The binder, a nanobody, covers a patch of helices and loops on a Mrr domain-containing type IV restriction endonuclease from Bacillales. This surface mixes aromatic and aliphatic side chains with serines and arginines. Every structure and outcome here is computed, and none is measured.

Target: MNKPRQNSINFIEDRLLSHSKVESIEKIQDYYYLIKRNSGLRDIRLVLSDDYTVGIADLIQIKETYPDMNAILTVSSWNGYTKSVKIEAKKENIGVFVPRELLGALNLDQYWKYIKMDDDGEPIDFGGRSG

Starting nanobody: QVQLVETGGGLVQAGGSLRLSCAASGNSISDYDLGWFRQAPGKQRELVAAIDIFGDTNYADSVKGRFTISRDNTKGSVYLQMNSLKPEDTAVYYCAAKRHFLSPDSRAYWGRGTQVTVSS

The two are predicted to dock like this:
Amino acid sequence: MNKPRQNSINFIEDRLLSHSKVESIEKIQDYYYLIKRNSGLRDIRLVLSDDYTVGIADLIQIKETYPDMNAILTVSSWNGYTKSVKIEAKKENIGVFVPRELLGALNLDQYWKYIKMDDDGEPIDFGGRSG
Amino acid sequence: QVQLVETGGGLVQAGGSLRLSCAASGNSISDYDLGWFRQAPGKQRELVAAIDIFGDTNYADSVKGRFTISRDNTKGSVYLQMNSLKPEDTAVYYCAAKRHFLSPDSRAYWGRGTQVTVSS
Repeated sequence: MNKPRQNSINFIEDRLLSHSKVESIEKIQDYYYLIKRNSGLRDIRLVLSDDYTVGIADLIQIKETYPDMNAILTVSSWNGYTKSVKIEAKKENIGVFVPRELLGALNLDQYWKYIKMDDDGEPIDFGGRSG
Repeated sequence: QVQLVETGGGLVQAGGSLRLSCAASGNSISDYDLGWFRQAPGKQRELVAAIDIFGDTNYADSVKGRFTISRDNTKGSVYLQMNSLKPEDTAVYYCAAKRHFLSPDSRAYWGRGTQVTVSS
């Protein structure tokens, strides 16, 4: 996987720590975080990536590197994921996100089920690129 | 909102260079992540180069070492220096801007594009 720059990591850490549902974060290792949530919401084991497009091959590689991970965030504004990786990850209760999606998903106990909404409030099962 | 206008495209021989410019108006670009995309006929639009609000850059593998993105927030401009051009670089090149992802405005703004044609 492409590794995020330190400025992007710092920015994501700050956003996670300021989220109303996040109790704490722990850096398990480089690019790998345990997110503890309040209100009885389950923990998230988040991998930070900077892949332009997270696909099935990336999911397989990340699972091999981080066997206990259950969420992937690709951090840069132009990044996204394939529709197929979102579907396949969801079968294993793994979330695949761009940053706005993760911030929304943090409000759900079953975060991997988060559905992106368009500007009209309509649900999007959108596997394409952001932006 | 931001309006983007690309200039600097044209016809160039393989091995040559071009410099694309993108003038932004309407808002300061200092809060915007910026990018150059390209689209050849019959192909999907692809990211060529990106530069974020921190000045960190990212490049498509096919252009690494040949292309350089830069930004000038004071002038409201973004640039793409393209060196060692190849026929496969032939495409319409688009400038794009998007507020960093925590902004309520998630809209990407696109220029109209400028044609780059690299002859062998």

Numbering is sequential along each chain and follows no antibody scheme. Each candidate carries mutations of the template, the best nanobody so far, which is replaced only when a candidate improves on it.

## Candidate 1

Q: D33 in CDR1 rests against target S77 and hydrogen-bonds to it. What does D to G at position 33 do?

A: Computed binding goes down sharply. Glycine only grazes target W78, which binder W110 now contacts. Losing the bond to S77 is the likely cost.

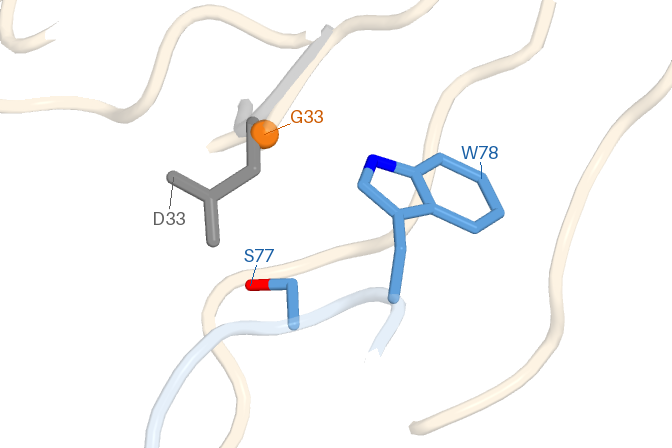
D to G at position 33 beside target S77 and W78, with the old side chain gray, the new orange and the target blue. In every panel, a dashed line is a polar contact in that particular model; the text goes by what most predictions agree on, which may be fewer bonds.

## Candidate 2

Q: A96 in CDR3 lies against target W78. What follows from A to I at position 96?

A: A large predicted loss, with no reliable placement of the nanobody. There is probably too little room for isoleucine beside the tryptophan.

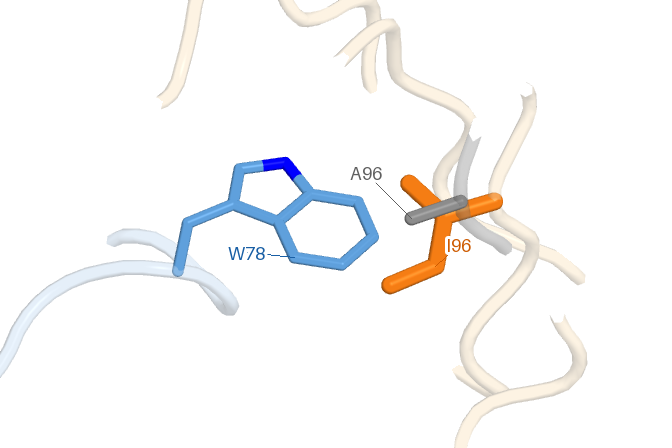
A to I at position 96, with target W78.

## Candidate 3

Q: How does D to Q at position 33, the partner of target S77, fare?

A: Computed binding falls steeply, and the pose is uncertain. Together with the glycine result, this suggests that S77 suits a short, charged hydrogen-bond acceptor.

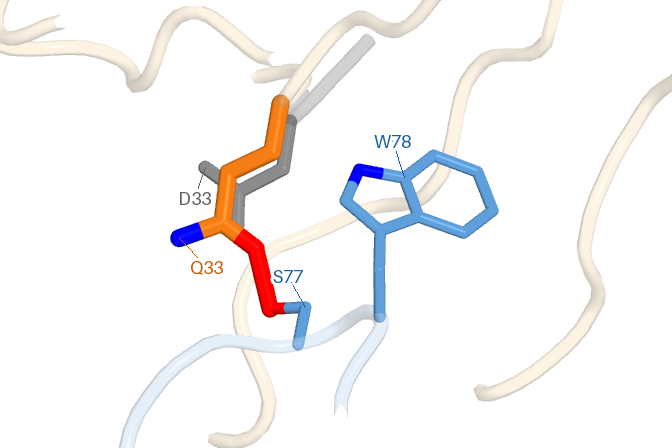
D to Q at position 33, with target S77 and W78.

## Candidate 4

Q: R99 in CDR3 only brushes target S77. What about R to Y at position 99?

A: The predicted loss is large. Tyrosine finds no lasting contact and the nanobody shifts, parting its F54 from target F11 and its F101 from target I12 and P99. Arginine may support the loop's shape.

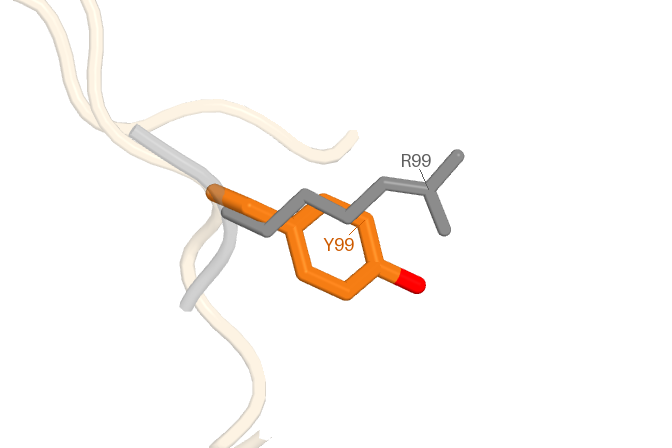
R to Y at position 99, with no target residue near enough to draw.

## Candidate 5

Q: In CDR3, A97 grazes target W78, while K98 lies against S77 and W78 and hydrogen-bonds to the S77 backbone. What comes of A to I at position 97 with K to M at position 98?

A: Computed binding drops a long way, leaving no dependable pose. Methionine cannot make lysine's hydrogen bond, but either mutation could be responsible.

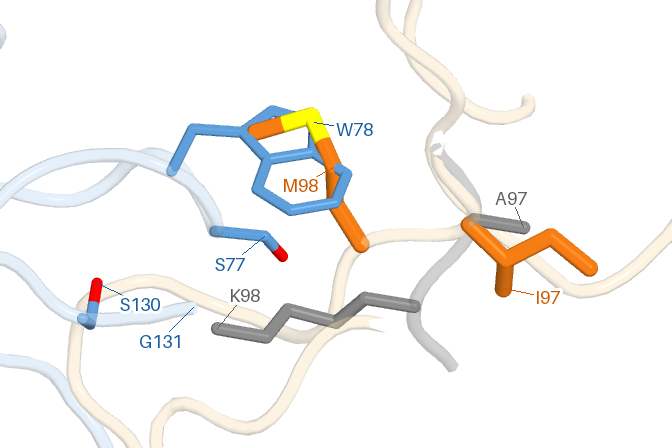
A to I at position 97 and K to M at position 98, overlaid on the earlier pose, with target S77, W78, S130 and G131.

## Candidate 6

Q: F54 in CDR2 sits against target N7 and F11. What happens with F to I at position 54?

A: A large predicted loss follows. Isoleucine keeps N7 but misses F11, and the salt bridge from binder D56 to target R5 is among the other contacts lost. Contact between the two aromatic rings probably steadies this edge.

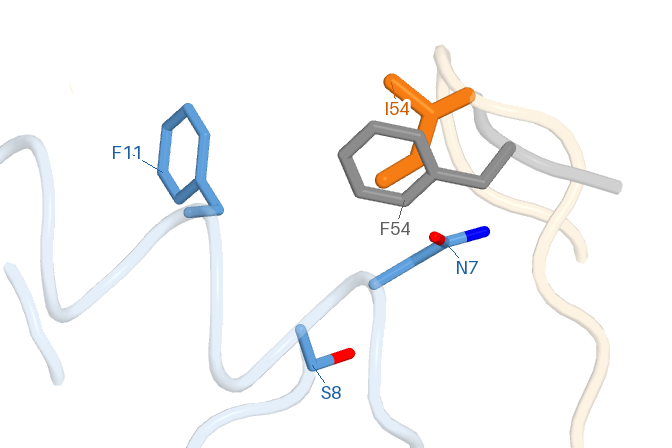
F to I at position 54, with target N7, S8 and F11.

## Candidate 7

Q: Binder K98 engages target S77 and W78. What does K to V at position 98 do?

A: Computed binding goes down. Valine retains only W78, and a new salt bridge from binder D105 to target K116 apparently cannot replace lysine's reach to the S77 backbone.

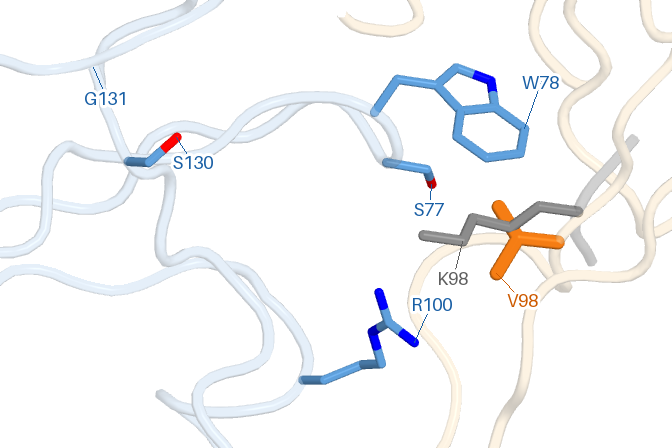
K to V at position 98, with target residues including S77, W78 and R100.

## Candidate 8

Q: H100 in CDR3 leans on target F11. How does H to R at position 100 fare?

A: Computed binding goes up, and this becomes the template. Arginine still leans on F11, while binder K98 now sits near the like-charged target R100. These contacts do not explain the gain.

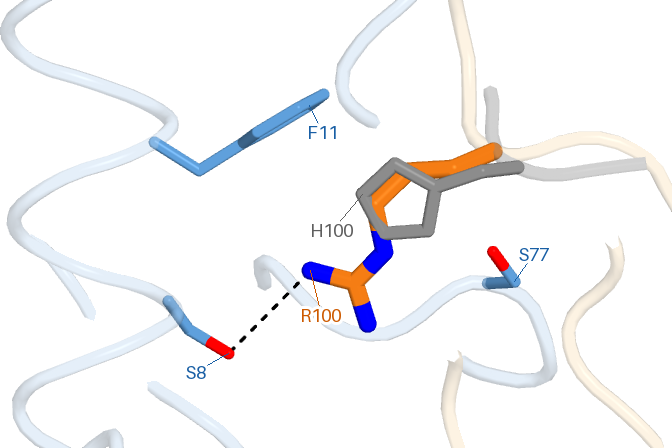
H to R at position 100, with target S8, F11 and S77.

## Candidate 9

Q: In CDR3, P104 skims target R100, K116 and F126, and R107 has no stable target contact. What about P to D at position 104 with R to W at position 107?

A: The pair brings a large predicted loss and an unreliable pose. Either mutation might disturb the loop's conformation.

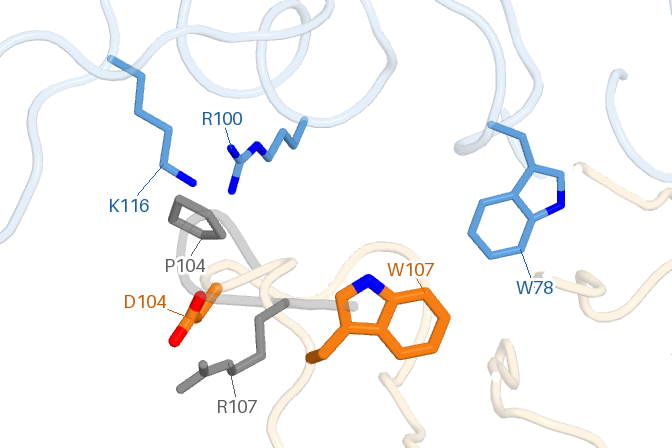
P to D at position 104 and R to W at position 107, with target W78, R100 and K116.

## Candidate 10

Q: What does R to W at position 107 do alone, given that this arginine has no regular target partner?

A: Computed binding again falls sharply, with no trustworthy pose. This mutation suffices for a loss, perhaps through loop shape, and the effect of aspartate at 104 stays unknown.

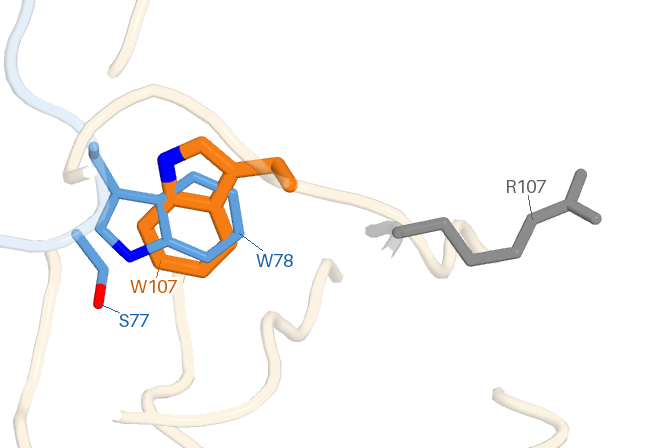
R to W at position 107, overlaid on the earlier pose, with target S77 and W78.

## Candidate 11

Q: Binder F54 touches target N7 and F11. What follows from F to L at position 54?

A: A large predicted loss. Like isoleucine, leucine holds N7 and loses F11, suggesting that hydrophobicity without the ring's reach and flat face is insufficient.

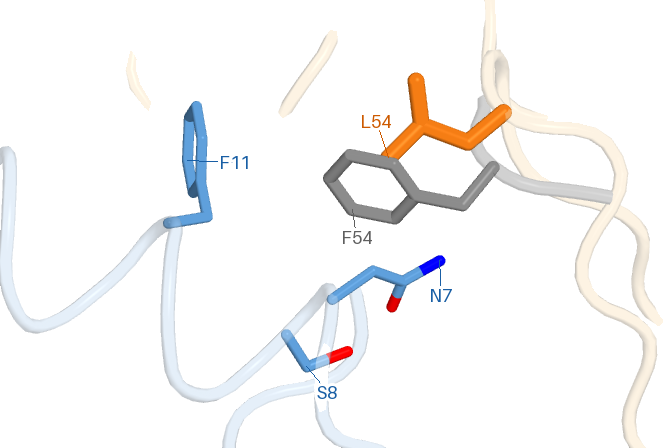
F to L at position 54, with target N7, S8 and F11.

## Candidate 12

Q: L34 in CDR1 makes marginal contact with target W78. What happens with L to W at position 34?

A: Computed binding is essentially unchanged, so the template stays. W34 forms a backbone hydrogen bond to W78, an interaction that needs no particular binder side chain.

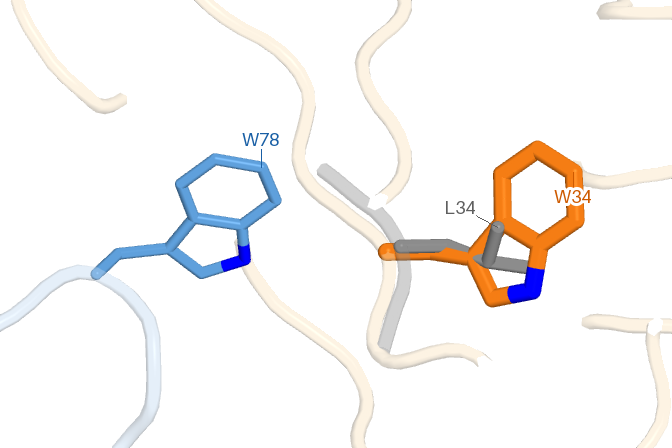
L to W at position 34, with target W78.

## Candidate 13

Q: Neither D31 in CDR1 nor N58 in CDR2 consistently touches the target. What comes of D to N at position 31 with N to H at position 58?

A: Computed binding goes down. Neither new residue engages the target, but binder D56 loses its hydrogen bond to target N7. The effect seems indirect and could come from either mutation.

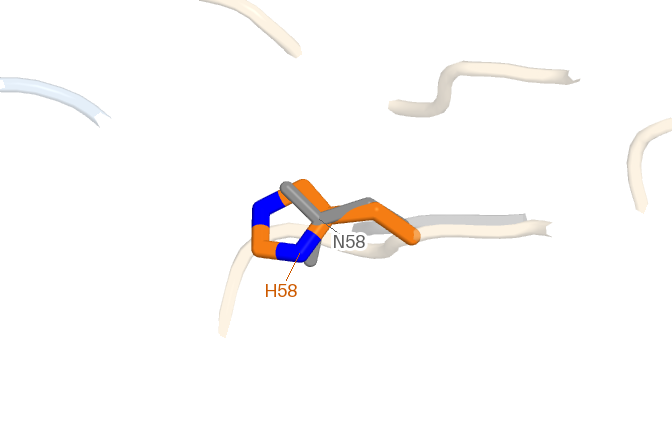
N to H at position 58, with no target residue near enough to draw.

## Candidate 14

Q: In CDR3, L102 rests on target R15, and S106 hydrogen-bonds to target R100. What about L to F at position 102 with S to G at position 106?

A: A predicted gain, and both mutations enter the template. F102 contacts target R15 and L103, G106 only skims target R100 and F126, and binder R100 reaches target P99. The ring may cover more surface and glycine may let the loop settle, but their contributions cannot be separated.

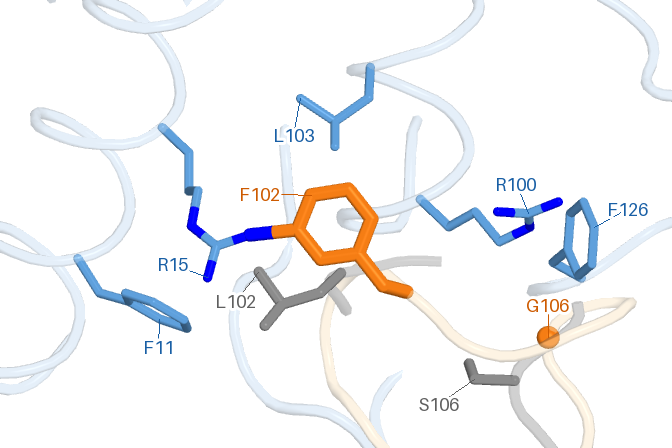
L to F at position 102 and S to G at position 106, with target F11, R15, R100, L103 and F126.

## Candidate 15

Q: S103 in CDR3 lightly touches target R100. What does S to R at position 103 do?

A: It gives a predicted loss. Its own contact stays slight, while binder R100 leaves target P99 and binder F102 leaves target R15. Repulsion from the target's arginines may displace the loop.

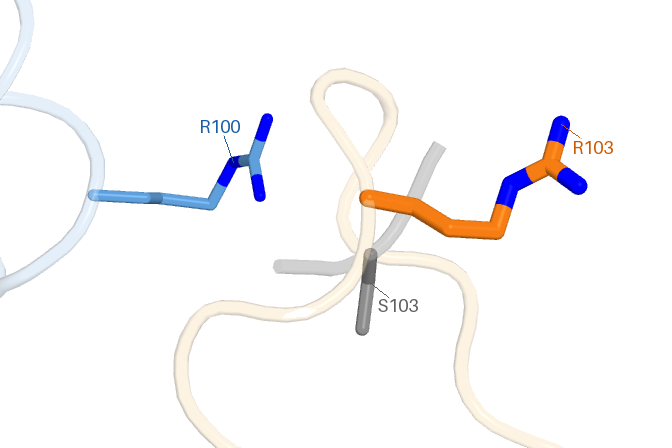
S to R at position 103, with target R100.

## Candidate 16

Q: In the current template, L34 makes a backbone hydrogen bond to target W78. How does L to V at position 34 fare?

A: Computed binding goes up, and valine joins the template. It hardly touches W78, but binder R100 now rests on target V75. Since tryptophan here is neutral, the benefit may be an indirect effect of valine's compact, branched shape on neighbouring loops.

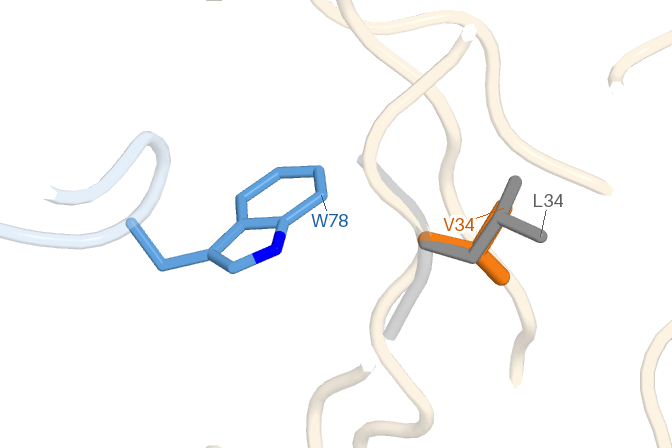
L to V at position 34, with target W78.

## Candidate 17

Q: F101 in CDR3 nestles among target F11, I12, R15, P99 and L103. What happens with F to Y at position 101?

A: Computed binding goes down. Tyrosine loses L103, and binder R100 lets go of target V75 and P99. The added hydroxyl probably fits poorly in this mostly nonpolar pocket.

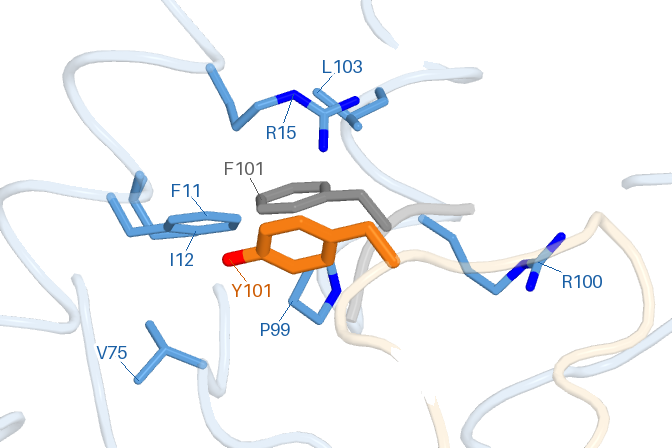
F to Y at position 101, with target residues including F11, I12, R15, P99 and L103.

## What the target favors

The best design combines L to V at position 34, H to R at position 100, L to F at position 102 and S to G at position 106, for a large predicted gain over the start.

Final nanobody: QVQLVETGGGLVQAGGSLRLSCAASGNSISDYDVGWFRQAPGKQRELVAAIDIFGDTNYADSVKGRFTISRDNTKGSVYLQMNSLKPEDTAVYYCAAKRRFFSPDGRAYWGRGTQVTVSS

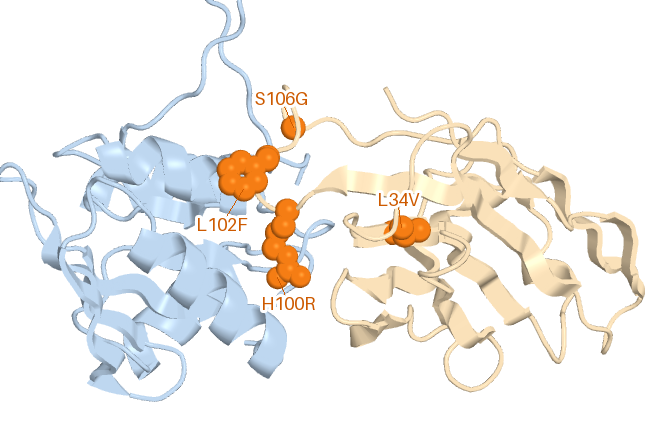
The final complex, with the target pale blue, the binder pale orange and the mutated side chains as orange spheres.

The predictions favor phenylalanine against the target's helices: binder F54 on target N7 and F11, binder F101 in the pocket around target I12 and P99, and binder F102, tested only alongside G106, on target R15 and L103. Binder position 100 suits arginine, which lies along target F11 and P99 and hydrogen-bonds to target S8 and the V75 backbone.

At the target's S77 and W78 loop, they favor aspartate at binder position 33, lysine at 98 and a small alanine at 96, with valine nearby at 34. Binder F37 and A108 against target W78, L47 against target Y52, and D56 and T57 at target R5 also contribute contacts, though none is varied here.

The predictions argue against aliphatic replacements at binder position 54, a ring hydroxyl at 101, bulk at 96 and positive charge at 103. They also disfavor aromatic replacements for binder R99 and R107, even though these arginines make little contact with the target.